Interviewer: The target is the sugar fermentation stimulation protein from Enterobacterales: MTKEAILNESISELSGYSSLKSEVKYGAERSRIDFMLQADSRPDCYIEVKSVTLAENEQGYFPDAVTERGQKHLRELMSVAAEGQRAVIFFAVLHSAITRFSPARHIDEKYAQLLSEAQQRGVEILAYKAEISAEGMALKKSLPVTL

The starting design is a 94-residue minibinder: HSPKMQAKIDLANEILSIFEVIIGEKYSKARLNRAEEGINYVLRNYFTKKEAKLLMKKVAKFFNVMRSKEEGGKKARGRAALEEFRAVADRILQ

Backbone model:
């Protein structure tokens, strides 16, 4: 689903690449990133995808519980950026009522701190609304992110 | 109930609405397959593995009815499968 959205350029920020790899190993060991995009004249783009299902009013939140693994992924993305490659964390927002996204500081304060730090270090933060319908699932539009 | 429980309730209601749309309009096999795949994806993200398995079984029953070549009584059978999904969802979400 997210892979197909990237391939058909539904995510404007991730357009213009000629190849996509899934489940890409990064670093010396066992770090695995969801996707990597490549094009001859551009740095490699590493993308982690997180599904957002928690809504409080119209605000979408991630994570829905303390997530050491999510914190590790943010540190890995910061390493990607430090090495001069493009690093992206992509929030697929699945709840139909959500109109905006923020990290869930009230659930995982460390994750929220790391997300802010990641942005400062050059990690791009994207959030897109994903909707289901009788036609299937589609990414509809970008959502504002407030840190 | 908690924000997590509310999200599950909202999703279940959205799925029921999708079933209603599909019952009311003739869909090709390809369109039905895409709808089922989308529903199953969100179920796996919102519910536990055990809960999702139970719900997906009822989703599969609904879509098997709608894919069937047997046109007589299809609308009624589709609605019956819809109600089976509702019953499972209600039990899970008490």
């Amino acid at each position: 689903m997210t892979k197909e959205a990237i391939l058909n350029e539904s995510i404007s920020e991730l357009s213009g690449y000629s190849s996509l790899k899934s489940e890409v190993k990064y670093g010396a060991e066992r770090s695995r990133i969801d996707f990597m995009l490549q094009a001859d004249s551009r740095p490699d783009c590493y993308i982690e995808v997180k599904s957002v299902t928690l809504a409080e009013n119209e605000q979408g939140y991630f994570p829905d519980a303390v997530t050491e693994r999510g914190q590790k992924h943010l540190r890995e993305l910061m390493s990607v950026a430090a090495e001069g490659q493009r690093a992206v964390i992509f929030f697929a927002v699945l709840h139909s009522a959500i109109t905006r996204f923020s990290p869930a500081r009230h659930i995982d304060e460390k994750y929220a701190q790391l997300l802010s730090e990641a942005q400062q270090r050059g990690v791009e933060i994207l959030a897109y609304k994903a909707e289901i319908s009788a036609e299937g699932m589609a990414l509809k539009k970008s959502l504002p992110v407030t840190l | 109930h908690s924000p997590k429980m509310q999200a599950k309730i909202d999703l279940a209601n959205e799925i029921l609405s999708i079933f209603e749309v599909i019952i009311g309009e003739k869909y090709s096999k390809a369109r039905l397959n895409r709808a089922e795949e989308g529903i199953n994806y969100v179920l796996r993200n919102y519910f536990t593995k055990k809960e999702a398995k139970l719900l997906m079984k009822k989703v599969a029953k609904f879509f098997n009815v709608m894919r069937s070549k047997e046109e007589g009584g299809k609308k009624a059978r589709g609605r019956a499968a819809l109600e089976e999904f509702r019953a499972v969802a209600d039990r899970i979400l008490q």

How does it sit?

Designer: Its first two helices and their connecting loop meet the target. Binder I18, V21, I22, Y27 and A35 gather around target A134, while binder Y41, V42, N45 and Y46 lie against target L94 and nearby residues. All structures and binding effects here are computed, not measured.

Interviewer: The first candidate changes L to A at position 43, a second-helix residue with no lasting target contact. How does its affinity compare with the start?

Designer: The prediction is a close match. The alanine makes no lasting contact either, which probably explains the tolerance, despite some shifting contacts elsewhere. The start remains the working design.

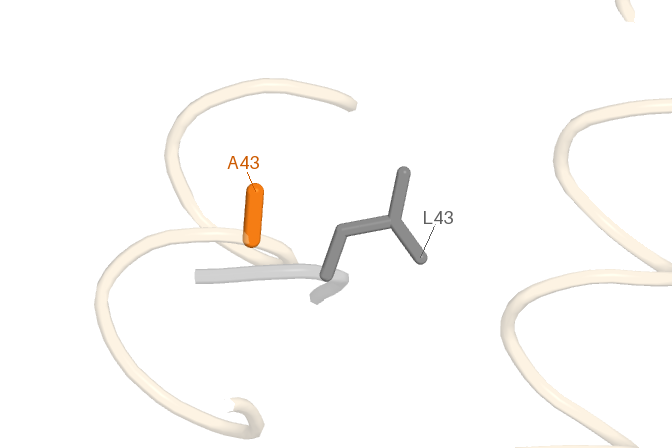
L to A at position 43, with no target residue near enough to draw; close-ups show old side chains in gray, new ones in orange and target residues in blue. The close-ups each come from a single predicted structure, whose polar contacts are dashed; the text follows the consensus of the predictions, so the two can differ.

Interviewer: Loop residue Y27 rests on target A134 and hydrogen-bonds to E135. Does Y to K at position 27 strengthen or weaken binding?

Designer: Neither; predicted binding stays about the same. Lysine still lies against A134 and forms a salt bridge with E135, apparently an even trade. The mutation is not kept.

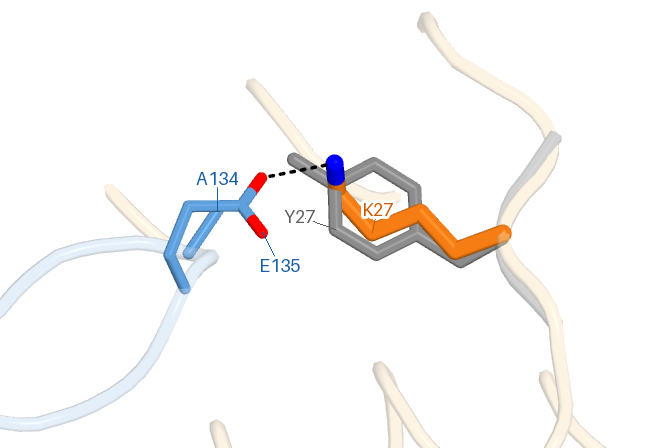
Y to K at position 27 beside target A134 and E135, with the old binder overlaid on the new pose.

Interviewer: Now L to A at position 43 joins Y to F at position 46. Y46, in the second helix, touches target T53 and L94 and hydrogen-bonds to the H95 backbone. Is this a stronger binder?

Designer: Yes, it is predicted to be stronger. Phenylalanine gives up the hydrogen bond but nestles against T53, L94 and H95. Since the alanine alone changed little, the gain probably comes from F46, whose nonpolar ring may fit better without a hydroxyl to accommodate. Both mutations enter the working design.

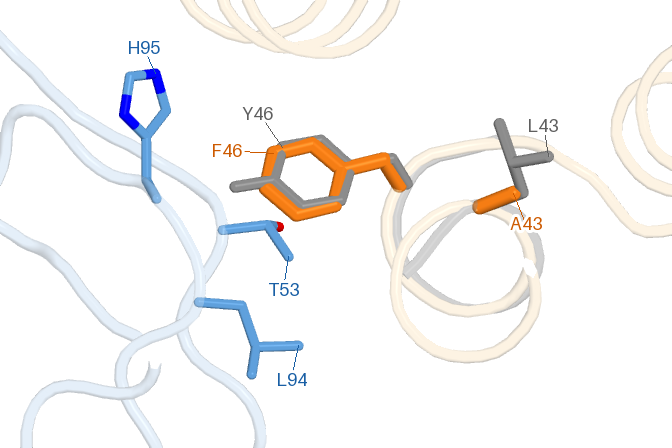
Y to F at position 46 and L to A at position 43, with target T53, L94 and H95.

Interviewer: How does F to N at position 46, replacing that ring against target T53, L94 and H95, compare with the working design?

Designer: It falls far short in predicted affinity, and no reliable pose emerges. A small polar amide probably cannot cover the surface that the ring does. F46 stays.

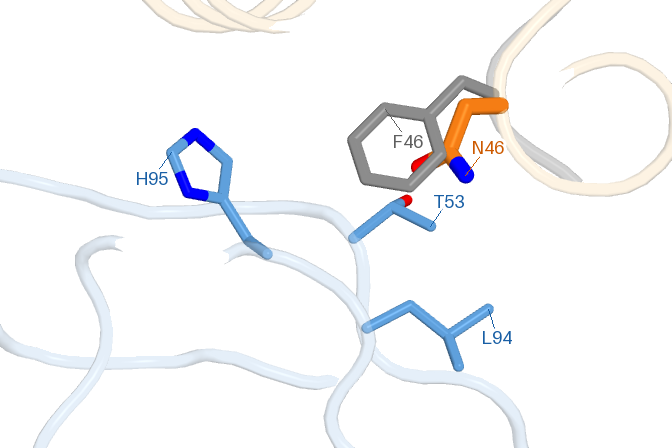
F to N at position 46, overlaid on the earlier pose with target T53, L94 and H95.

Interviewer: Next come V to E at position 21 and Y to F at position 41. First-helix V21 touches target A134, and second-helix Y41 touches M1, L94 and M137. Does binding strengthen or weaken?

Designer: It is predicted to weaken greatly, so neither is kept. Both new residues retain those contacts, though binder Y27 loses its hydrogen bond to target E135. A charge beside nonpolar A134 could be costly, as could losing the tyrosine hydroxyl, but the effects cannot be separated.

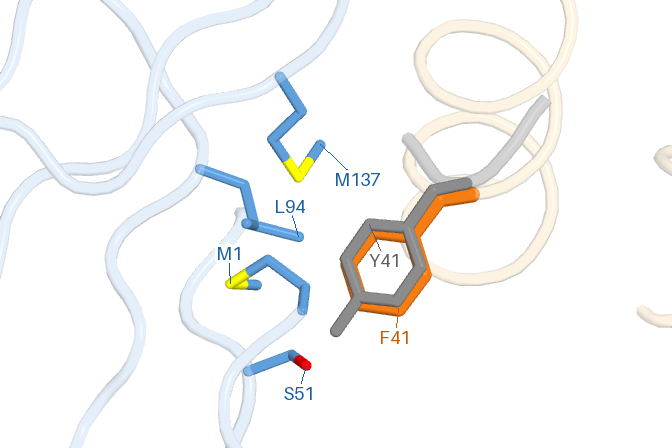
Y to F at position 41, with target M1, S51, L94 and M137.

Interviewer: Second-helix N45 hydrogen-bonds to target S51 and touches L94. Does N to Q at position 45 make a stronger binder?

Designer: Yes, stronger by prediction. Glutamine preserves both interactions and also presses against S51. Elsewhere, binder E37 reaches target M1, and binder Y41 reaches target T2 and I6. The extra methylene may let the helix settle more snugly while the amide keeps its partner. Q45 joins the working design.

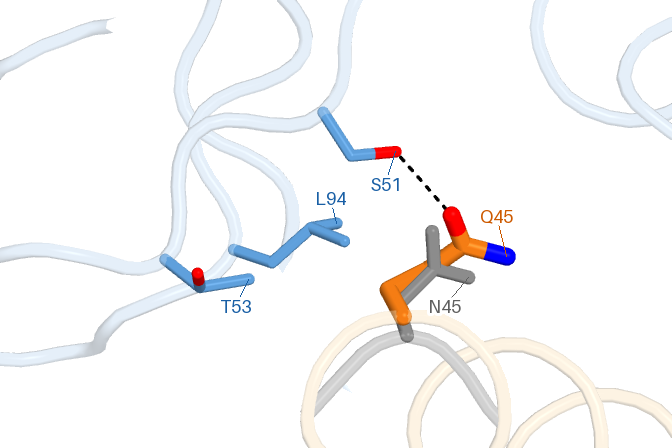
N to Q at position 45, with target S51, T53 and L94.

Interviewer: Take I to S at position 18 with E to Y at position 37. First-helix I18 lies across target I132, S133 and A134, and second-helix E37 touches M1. How does the pair compare?

Designer: Its predicted affinity is far below the working design's, and its placement is uncertain. Serine removes much of the hydrophobic bulk at 18, a plausible cause, though the tyrosine may contribute. Both are dropped.

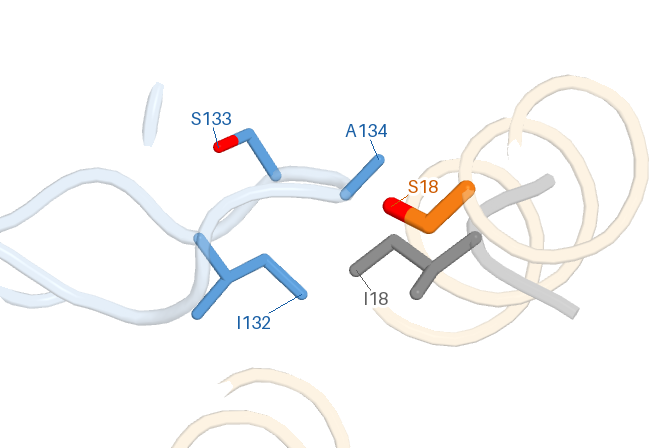
I to S at position 18, with target I132, S133 and A134.

Interviewer: In the first helix, K4 forms a salt bridge with target D64, and E14 only grazes I132. Do K to R at position 4 and E to Q at position 14 strengthen or weaken binding?

Designer: They are predicted to weaken it. Arginine keeps the salt bridge, and glutamine rests on I132 and hydrogen-bonds to its backbone. However, binder E37 loses target M1, and binder Y41 loses target T2 and I6. Those distant losses may outweigh the local gain, so the working design stands.

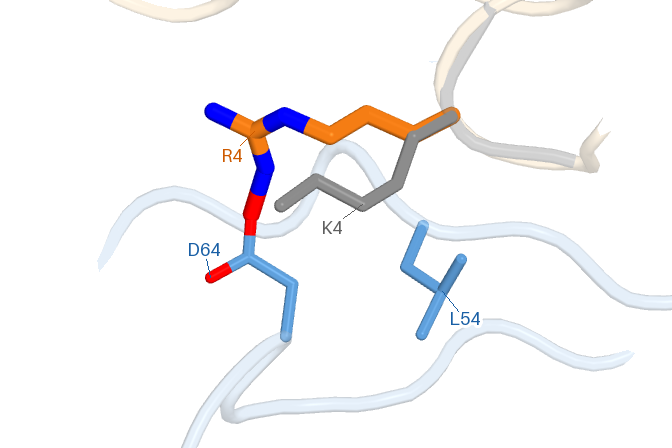
K to R at position 4, with target L54 and D64.

Interviewer: Consider Y to N at position 27 with Y to R at position 41. Y27 meets target A134 and E135, while Y41 now spans M1, T2, K3, I6 and M137. Is this a stronger binder?

Designer: No, the prediction is much weaker binding. Asparagine has no stable target contact, and arginine retains only M137. Binder R31 and R34 make new contacts around target E135, but these apparently cannot offset losses at both positions. Neither mutation is kept.

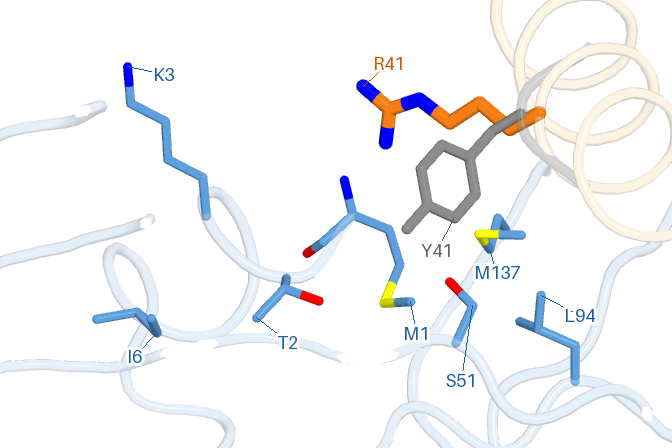
Y to R at position 41, with target residues including M1, T2, K3, I6 and M137.

Interviewer: What about Y to E at position 41, replacing the same ring, with V to I at position 42, where the neighboring valine touches target I132? How does affinity compare?

Designer: It is predicted to fall far short. Isoleucine reaches L94 and M137 as well as I132, but glutamate holds only M137, and binder E37 loses target M1. Losing the target's N-terminal residues may matter most, although isoleucine is never tested alone. The pair is set aside.

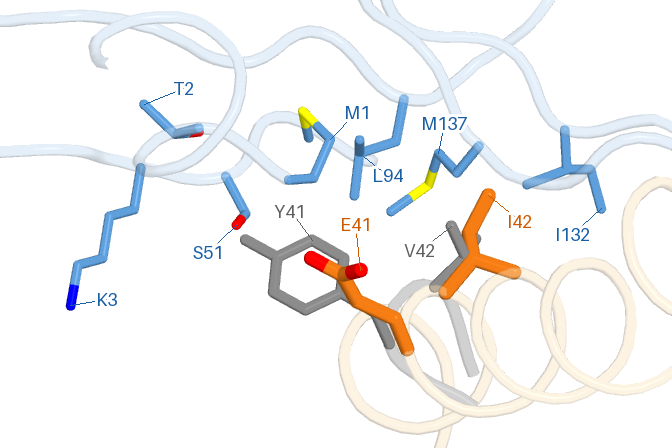
Y to E at position 41 and V to I at position 42, with target residues including M1, L94, I132 and M137.

Interviewer: F46 sits against target T53, L94 and H95. Does F to G at position 46 strengthen or weaken binding?

Designer: It is predicted to weaken it sharply, leaving no dependable pose. Glycine offers no side chain to cover that patch and may also loosen the helix. F46 remains.

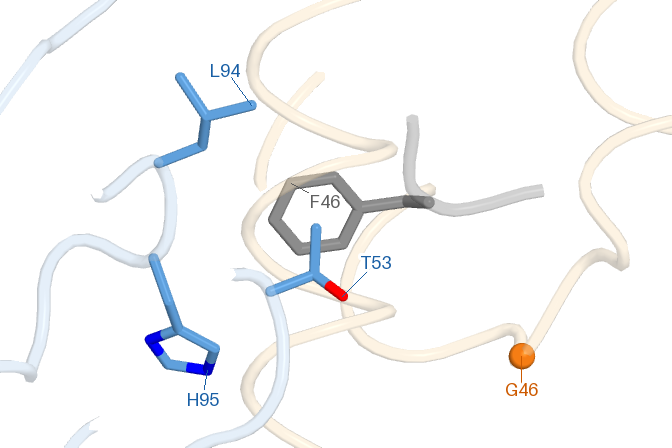
F to G at position 46, overlaid on the earlier pose with target T53, L94 and H95.

Interviewer: Another candidate pairs I to Y at position 18 with Y to E at position 41. I18 covers target I132 through A134, and Y41 meets the N-terminal residues and M137. Is it stronger?

Designer: No, it is expected to bind far more weakly, and the model cannot place it with confidence. Tyrosine might crowd the site at 18, and glutamate removes the broad ring at 41. Either could be responsible, and neither is kept.

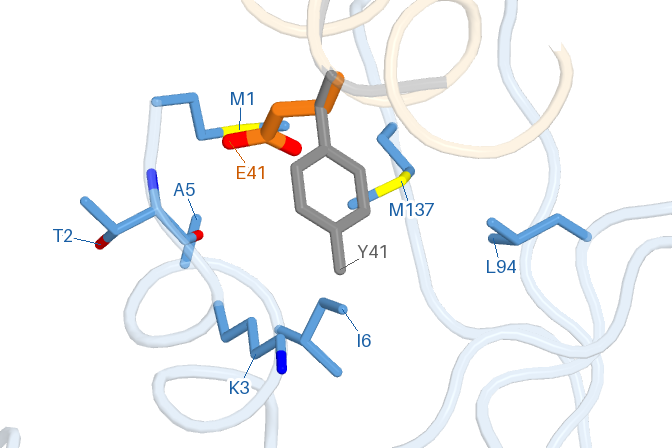
Y to E at position 41, overlaid on the earlier pose with target residues including M1, K3, I6 and M137.

Interviewer: First-helix D10 just brushes target H95, and second-helix A35 rests on A134. How does D to L at position 10 with A to L at position 35 compare?

Designer: It trails the working design by a wide margin in predicted affinity. L10 only skims H95 and S96. L35 still touches A134, and binder R31 gains a hydrogen bond to that residue's backbone, but binder I22 and Y27 lose A134, and Y27 loses E135. The bulkier L35 may push its neighbors away, though the pairing leaves that unproven. Both are discarded.

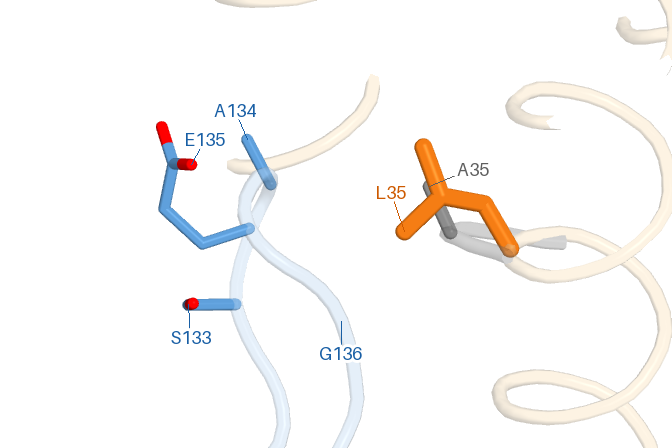
A to L at position 35, with target S133, A134, E135 and G136.

Interviewer: Does F to K at position 46, again replacing the ring on target T53, L94 and H95, strengthen or weaken binding?

Designer: The prediction is severe weakening, with no trustworthy pose. Lysine is long, but its flexible, charged side chain probably substitutes poorly for a flat hydrophobic face. The working design is unchanged.

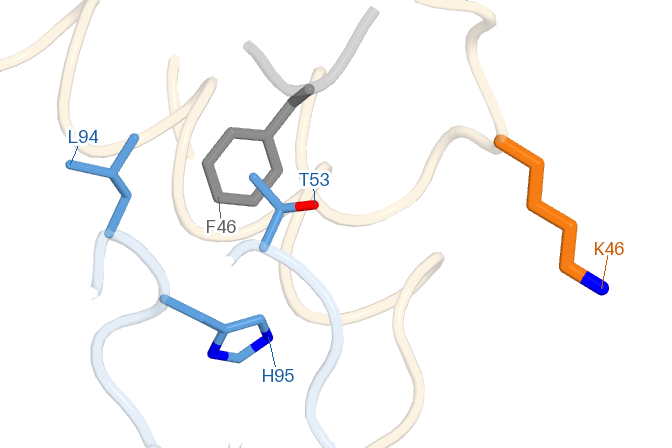
F to K at position 46, overlaid on the earlier pose with target T53, L94 and H95.

Interviewer: Y27 touches target A134 and hydrogen-bonds to E135. Does Y to W at position 27 give a stronger binder?

Designer: No, it is predicted to be far weaker, and no clear pose is found. Tryptophan may be too broad here, or poorly shaped to reach E135 as tyrosine and lysine do. Y27 stays.

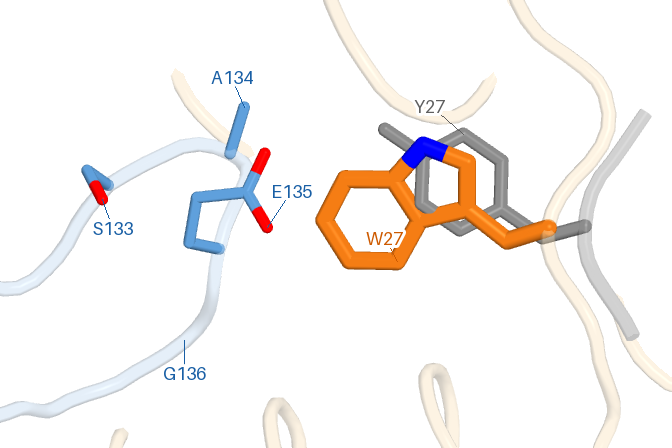
Y to W at position 27, with target S133, A134, E135 and G136.

Interviewer: Which design is best overall?

Designer: The one carrying L to A at position 43, N to Q at position 45 and Y to F at position 46. It has a confidently modelled interface and is predicted to bind far better than the start: HSPKMQAKIDLANEILSIFEVIIGEKYSKARLNRAEEGINYVARQFFTKKEAKLLMKKVAKFFNVMRSKEEGGKKARGRAALEEFRAVADRILQ

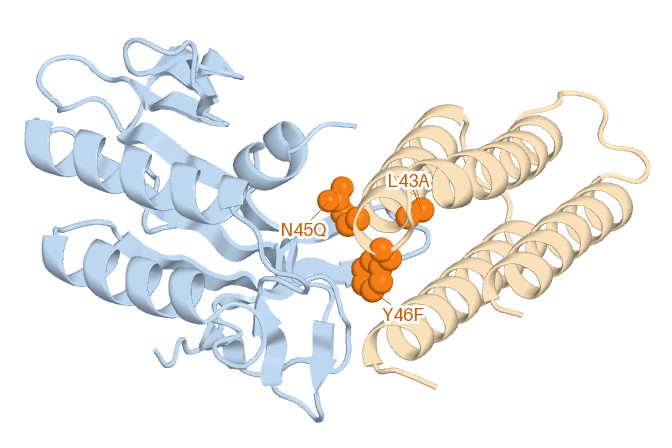
The final complex, with the target pale blue, the binder pale orange and side chains that differ from the start as orange spheres.

Interviewer: What does this target want from a binder?

Designer: The predictions favor an aromatic ring at binder position 46, preferably phenylalanine, against target T53, L94 and H95. Asparagine, glycine and lysine there all fare badly. Next door, they favor glutamine at 45, hydrogen-bonding to target S51. At 41, they support keeping tyrosine against the target's N-terminal residues and M137, though every replacement came with another mutation.

Around target A134, the best design keeps nonpolar I18, V21 and I22 and a small A35, with the same caution about paired mutations at 18, 21 and 35. Position 27 appears to need a side chain that touches A134 and pairs with E135, so tyrosine or lysine serves, while tryptophan is best avoided. Binder R31 and K4 supply salt bridges to target E135 and D64. Overall, the predictions favor modest adjustments that preserve this packing, and disfavor gaining a local contact at the expense of established ones elsewhere.